# Mutations in a minibinder designed against a DnaA C-terminal domain-containing protein

The target was the chromosomal replication initiator DnaA C-terminal domain-containing protein from a marine sediment metagenome.

Target sequence: MNRSFSKFVARLDKIRLRQVLEKRALKRHVSLRELYEGPDLAPSIVAARRDVYTWLLGEGKGLREIARLFDRAPSGVSKLTQKNSVRKKARRRRAS

Starting binder sequence: SPPSLSSREKRRIKREIRRMIRPLIDIFVEYDDANGGRDTEITDELLTLIRRLDDLEDEVDAA

This is the structural model for those sequences.
Amino acid sequence: MNRSFSKFVARLDKIRLRQVLEKRALKRHVSLRELYEGPDLAPSIVAARRDVYTWLLGEGKGLREIARLFDRAPSGVSKLTQKNSVRKKARRRRAS
Amino acid sequence: SPPSLSSREKRRIKREIRRMIRPLIDIFVEYDDANGGRDTEITDELLTLIRRLDDLEDEVDAA
């Protein structure tokens, strides 16, 4: 499957996630295009991807499903959301 | 290559479009934070501008 931003947007539109993912990426100063196809090592893009993948997991999407949405290998998704099993960190996202 | 746009010209123009998108994103974040993440007419318009510029990148690439 070729990566194609237009097809990515269409997939998001079908499941009504385009705007919410776009806004979450924009909060990290990352466009939706950058979220999808931006450089893998850019810190803001890594942070935006981590936020978006973590949010999608919390919404009940599986790792493989998220990977298919973004045209990425499941390992690429899991490495951004995976907690280090040797070192666990308590993360606070918003007041809970 | 046709006289309309070379590959180098396409890359330059796309880079300039991305430079225009950047400050719009910055403005979106400021206004969205000020409004507690609530959708507003201004943030909707900013999203529209960002999306239109991103579409223009695709049109340049296809030209």

All structures and effects on binding were predicted computationally, and none was measured.

## 1. D44N+D54F

Both mutations lay in binder helix 2, where D44 had no stable target contact and D54 lay against target F5 and formed a salt bridge with target R33. The predicted hold on the target became much tighter, and the variant became the current lead.

F54 rested on target L26 and S31, while N44 only grazed target Q19. Binder R18 took over a salt bridge to target E34 from binder R22. Covering the exposed leucine with an aromatic ring plausibly helped, although neither mutation was tested alone.

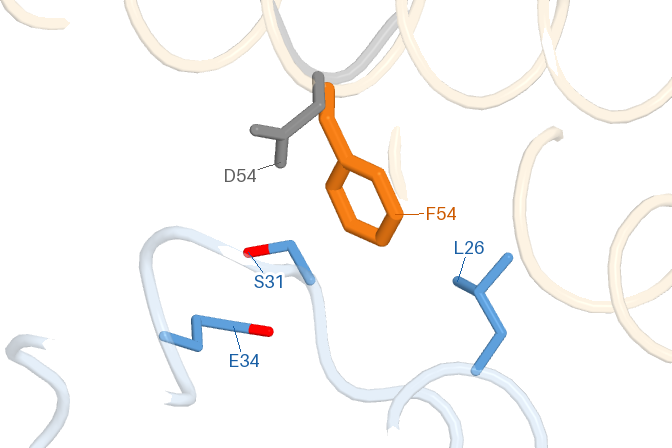
D54F with target L26, S31 and E34, the old binder superposed on the new pose (old side chain gray, new orange, target residues blue). Throughout, dashed lines are the polar contacts of just the one model drawn; the description keeps to bonds found in a majority of the models.

## 2. D33S+N44V

Binder D33, in helix 1, formed a salt bridge with target K27, and binder N44 lightly brushed target Q19. Together, the mutations greatly weakened predicted binding, and they were discarded.

The variant could not be placed reliably on the target. Losing the carboxylate opposite K27 was a possible cause, but valine may have contributed.

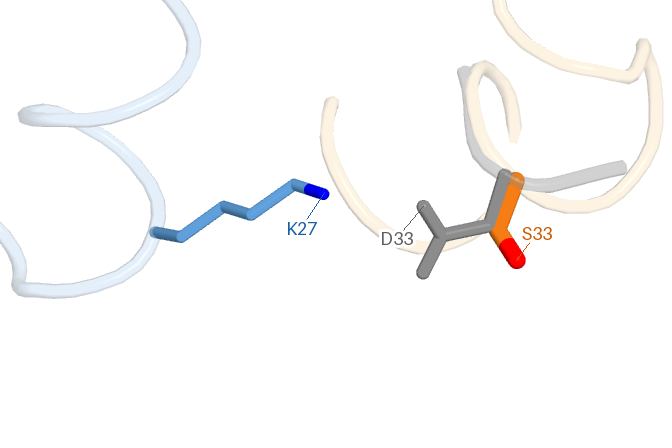
D33S with target K27, the variant superposed on the earlier design's pose.

## 3. F28M

Binder F28, in helix 1, lay against target K23 and L26. Methionine appeared neutral for predicted binding, and the current lead was unchanged.

M28 kept the same partners, and binder N44 gained a hydrogen bond to target Q19. A flexible nonpolar chain evidently covered the leucine and the lysine's hydrocarbon stem about as well as a ring.

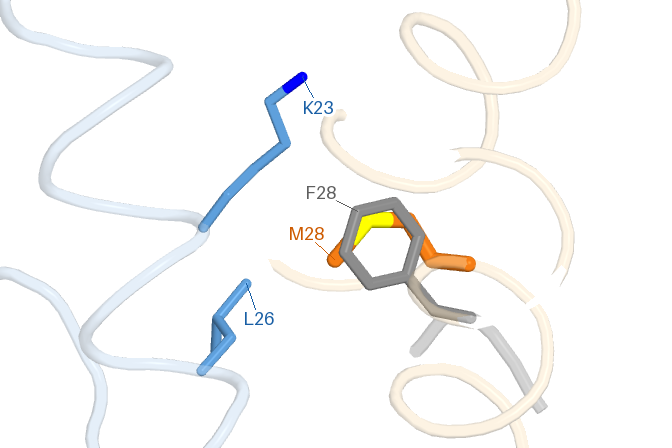
F28M with target K23 and L26.

## 4. D32A+F54T

Binder D32, in helix 1, leaned on target K23 and formed a salt bridge with it, while binder F54 covered target L26 and S31. The variant showed a loss in predicted affinity relative to the current lead and was dropped.

The binder shifted, A32 had no lasting contact, and T54 touched target F5. Hydrogen bonds from the binder's loop, G37 to target K23 and D39 to target Q19, disappeared. Either the lost charge pair or the reduced cover over L26 could have been responsible.

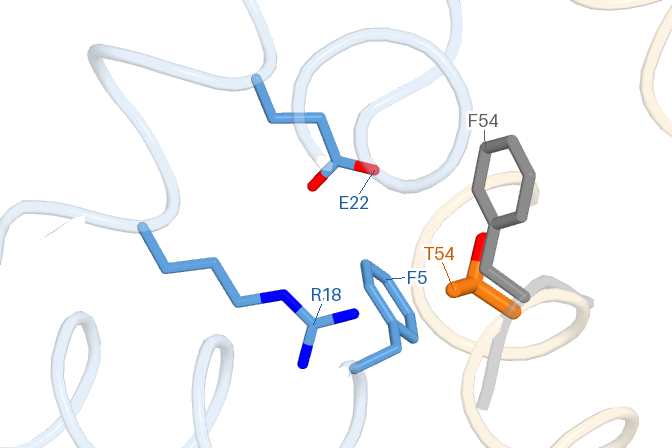
F54T with target F5, R18 and E22, the old binder superposed on the new pose.

## 5. L49A

Binder L49, in helix 2, made no persistent contact with the target. Alanine was predicted to favor binding, and the mutation was carried forward.

A49 also stayed clear of the target, so the contacts did not explain the gain. An indirect effect on how the binder's helices fitted together was conceivable.

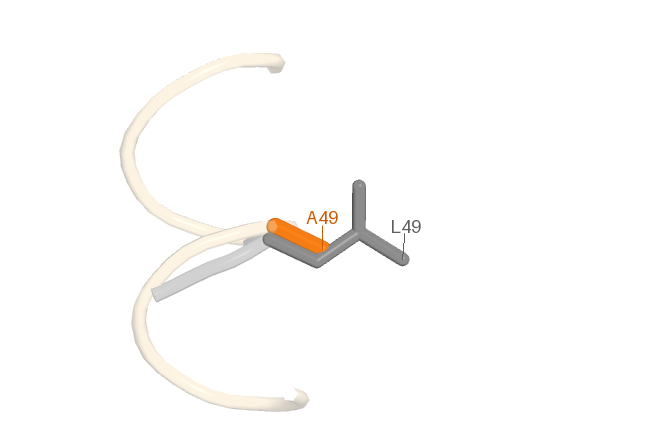
L49A, with no target residue near enough to be drawn.

## 6. V29N

Binder V29, in helix 1, rested on target K27. With asparagine, the modelled grip was tighter, and this variant became the current lead.

N29 retained that contact and added a hydrogen bond to the backbone of target L26, while binder D33 regained its salt bridge with K27. The short amide probably suited this spot because it could reach a backbone group that valine had no means of bonding to.

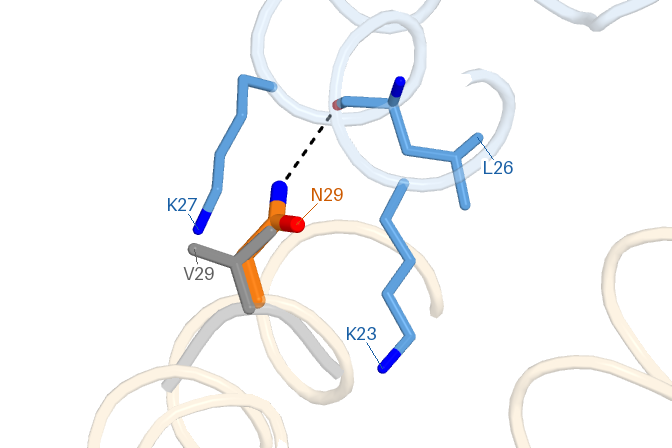
V29N with target K23, L26 and K27.

## 7. D55E

Binder D55, in helix 2, had no regular partner on the target. The mutation left predicted binding essentially as it was and was not adopted.

E55 found no partner either, as might be expected when a side chain outside the interface is lengthened without changing its charge.

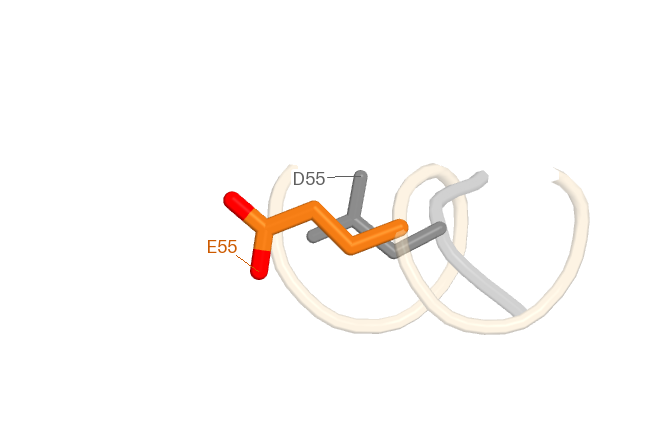
D55E, with no target residue within drawing range.

## 8. N29E+D32Y

Binder N29 bonded to the backbone of target L26 and touched target K27, and binder D32 paired with target K23. The combination appeared very harmful to predicted binding and was rejected.

The pose moved, leaving E29 against K27 without the backbone bond and Y32 scarcely reaching K23. The links from binder D26 to target H29 and binder D33 to target K27 also broke. A charged glutamate cannot donate a hydrogen bond as asparagine does, and tyrosine cannot form a salt bridge, so either mutation may have unsettled helix 1.

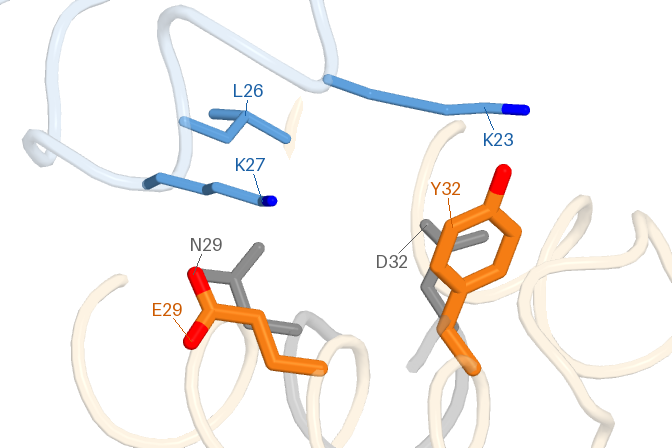
N29E+D32Y with target K23, L26 and K27.

## 9. I25L

Binder I25, in helix 1, sat against target L26 and H29. After the mutation, computed affinity fell below that of the current lead, which was retained.

L25 touched the same residues, but binder F28 lost target L26 and binder L47 lost target E22. Leucine branches farther from the backbone than isoleucine, and this shape may have disturbed neighboring packing.

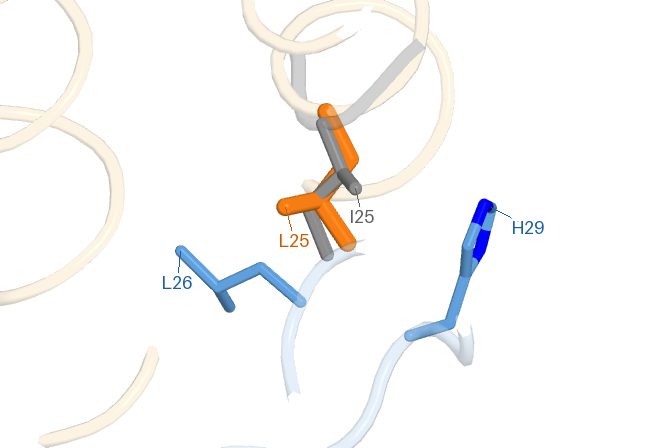
I25L with target L26 and H29.

## 10. N29I+R51N

Binder N29 engaged target K27 and the backbone of target L26. Binder R51, in helix 2, formed a salt bridge with target E22, though close to the like-charged target R18. The pair proved strongly unfavorable to predicted binding and was set aside.

I29 kept only the K27 contact, and N51 formed a hydrogen bond to E22. Binder D33 lost its salt bridge, and binder L47 left target Q19 and E22. Any relief of repulsion from R18 was apparently outweighed, although the mutations' separate effects were unknown.

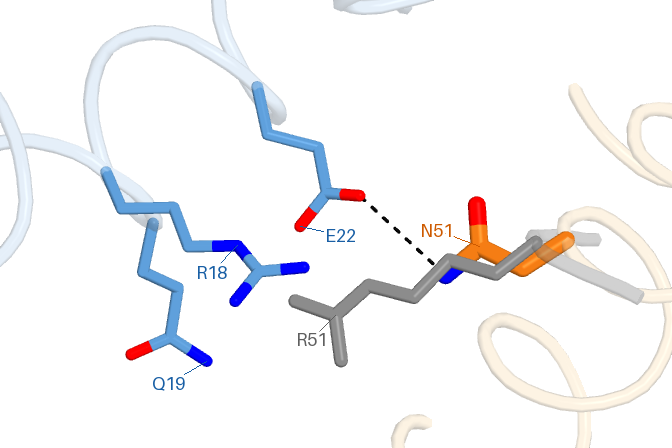
R51N with target R18, Q19 and E22.

## 11. I25Y+D32S

Binder I25 contacted target L26 and H29, and binder D32 was paired with target K23. The computed hold became far looser, so the current lead stood.

No dependable binding arrangement emerged. Tyrosine may have been too large for the space beside L26 and H29, and serine removed the charge facing K23, but the blame could not be divided.

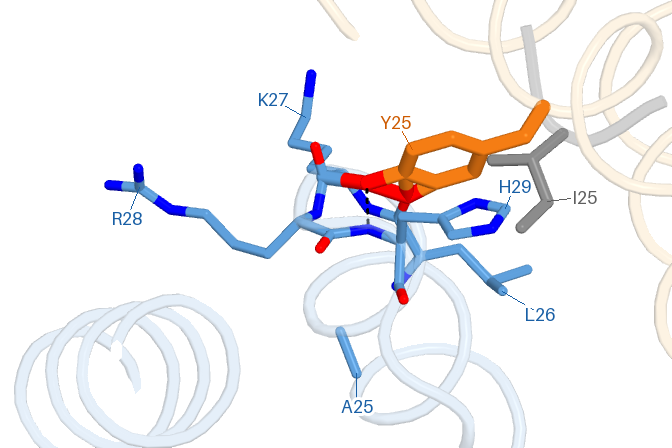
I25Y with target A25, L26, K27, R28 and H29.

## 12. R22D+D58H

Binder R22, in helix 1, lay against target H29, and binder D58, near the end of helix 2, formed a salt bridge with target R33. The mutations strengthened predicted binding, and both entered the current lead.

D22 added a hydrogen bond to H29, while H58 rested against R33 without a salt bridge. Binder N29 no longer touched target K27. The new bond and one less arginine near a basic surface could explain the gain, but so could a histidine ring fitting against R33.

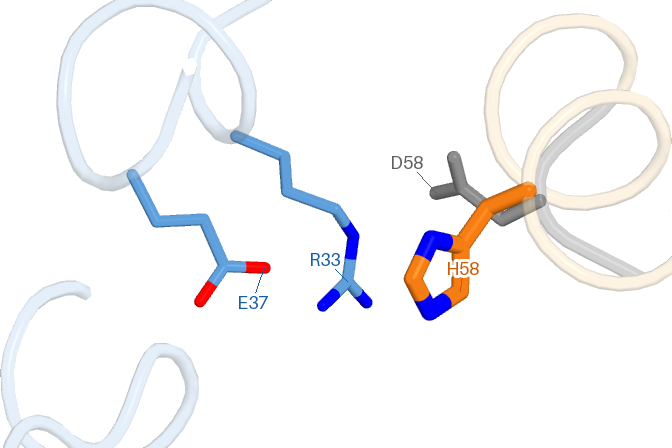
D58H with target R33 and E37.

## 13. N29Y

Binder N29 now contacted the target only through its hydrogen bond to the L26 backbone. Tyrosine appeared to hurt predicted binding severely and was not kept.

Y29 bonded to the backbone of target K23 instead and lay across target L26 and K27, while binder D32 lost its close packing with K23. Broader contact was thus no substitute for the asparagine, perhaps because the ring crowded its neighbors.

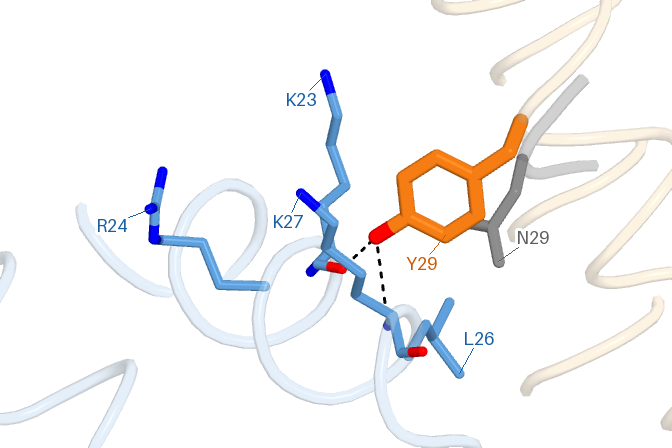
N29Y with target K23, R24, L26 and K27.

## 14. D32P+L47Y

Binder D32 paired with target K23, and binder L47, in helix 2, lay against target Q19 and E22. The variant showed a large loss in expected affinity and was abandoned.

P32 had no stable contact, and the backbone of binder G37 lost its bond to K23. Y47 kept leucine's partners and added a hydrogen bond to E22, but binder R51 no longer lay against that glutamate. Proline probably strained helix 1 besides removing a charge, although tyrosine's bulk may also have mattered.

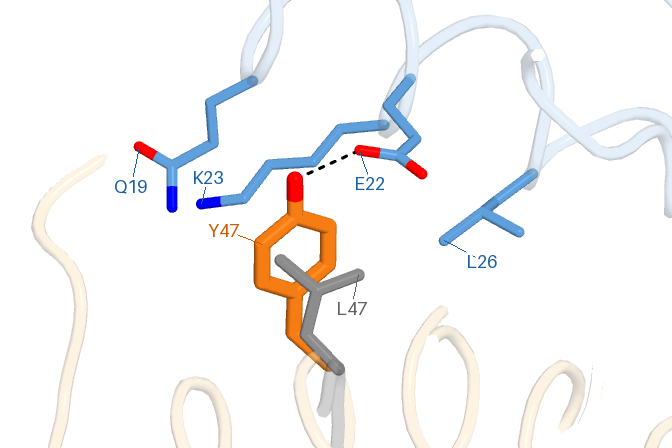
L47Y with target Q19, E22, K23 and L26.

## 15. I25P

Binder I25 touched target L26 and H29 from within helix 1. Proline was highly unfavorable to modelled binding, and the current lead was kept.

P25 had the same partners, but binder D22 lost contact with target H29 and binder D32 packed less closely with target K23. Proline lacks the backbone NH that a helix needs, so local distortion was a likely cause.

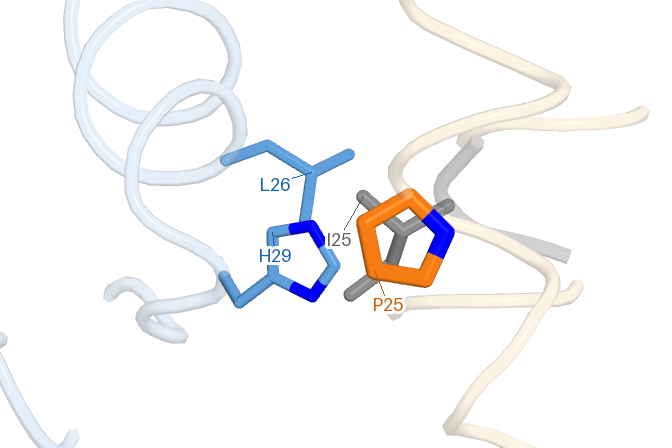
I25P with target L26 and H29.

## 16. D26N+N29V

In helix 1, binder D26 formed a hydrogen bond with target H29, and binder N29 formed one with the target L26 backbone. The predicted hold was looser, and neither mutation was retained.

N26 preserved the bond to H29, whereas V29 merely rested on target K27. The result agreed with the earlier advantage of asparagine over valine, although neutralizing D26 may have added a cost.

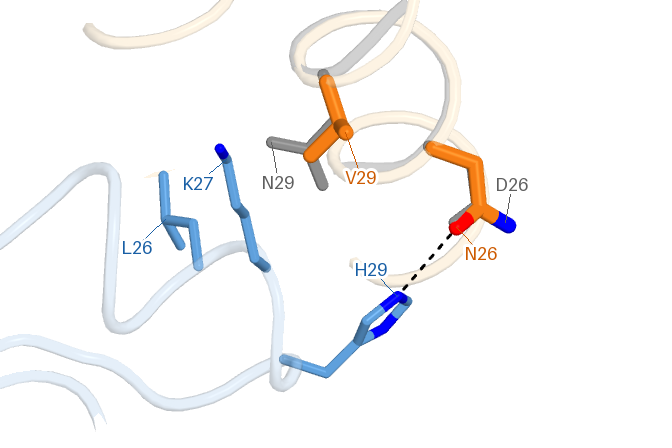
D26N+N29V with target L26, K27 and H29.

## 17. L47N

Binder L47 lay against target Q19 and E22. The mutation sharply weakened predicted binding and was rejected.

The binder repositioned, with N47 touching target S44 and bonding to its backbone. Packing was lost between binder R51 and target E22 and between binder D32 and target K23. Although Q19 and E22 have polar tips, their hydrocarbon stems seemed better served by leucine than by a small amide.

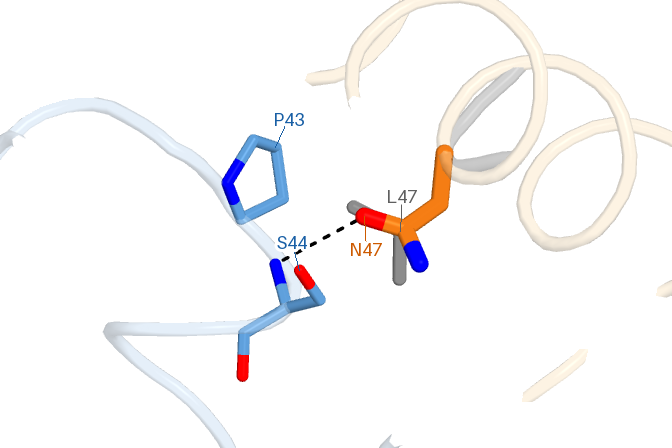
L47N with target P43 and S44, the old binder superposed on the new pose.

## 18. N29L+D32E

Binder N29 bonded to the backbone of target L26, and binder D32 both packed and paired with target K23. The combination appeared to reduce predicted binding and was not carried forward.

L29 touched target K27 without a hydrogen bond. E32 kept the salt bridge but not the packing, and the links from binder D33 to target K27 and binder G37 to target K23 were lost. Removing the amide, lengthening the acid, or both may have upset this polar network.

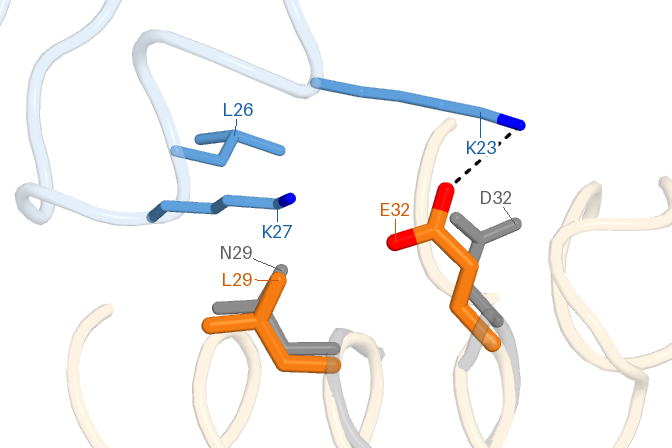
N29L+D32E with target K23, L26 and K27.

## 19. I25A

Binder I25 rested between target L26 and H29. The alanine variant showed roughly the same predicted affinity as the current lead and did not replace it.

A25 still reached both residues. Binder I50 gained contact with target L26 and binder F54 with target V30, while binder D32 and R51 lost some packing. Since leucine and proline had both fared worse, fit and helix compatibility seemed to matter more here than bulk.

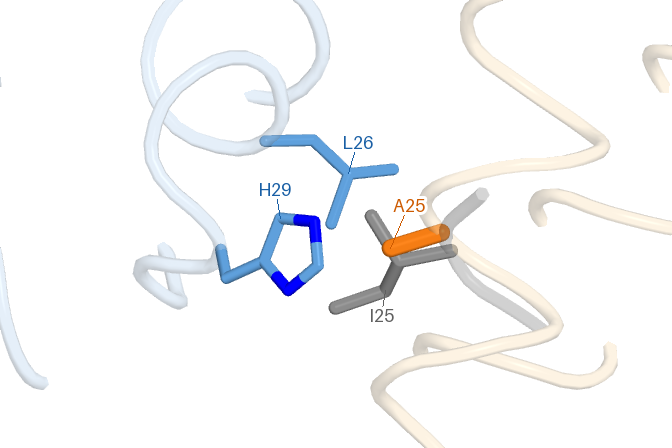
I25A with target L26 and H29.

## Best design and what the predictions favored

The best design came from variant 12 and carried R22D+V29N+D44N+L49A+D54F+D58H. Its predicted binding was far better than that of the starting binder, and its interface was modelled with confidence.

Final binder sequence: SPPSLSSREKRRIKREIRRMIDPLIDIFNEYDDANGGRDTEITNELLTAIRRLFDLEHEVDAA

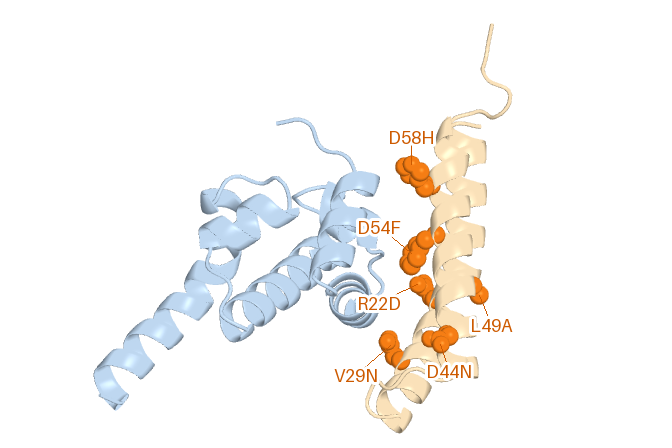
The whole final complex, with the target pale blue, the binder pale orange and side chains that differ from the start as orange spheres.

The predictions favored nonpolar cover for target L26, supplied by binder positions 25, 28 and 54. Position 25 accepted isoleucine or alanine, and position 28 phenylalanine or methionine. Phenylalanine at 54 accompanied the largest gain, though never in isolation. Leucine at 47 suited the stems of target Q19 and E22.

Around this patch, the models favored well-placed polar groups, most clearly asparagine at binder position 29, bonded to the target L26 backbone. Binder D32 and D33 paired with target K23 and K27, D22 and D26 bonded to target H29, and the loop residues G37 and D39 held target K23 and Q19. Binder R18 and R51 paired with target E34 and E22, and H58 lay against target R33. Every variant that replaced D32, D33 or R51 fared worse, although each carried a second mutation.

The predictions argued against proline within helix 1, leucine at 25, tyrosine at 29 and asparagine at 47. Paired mutations also cast doubt on tyrosine at 25 and nonpolar side chains at 29. Overall, they favored intact helices that covered L26 without crowding it and kept short polar side chains facing the target's backbone, histidine and lysines.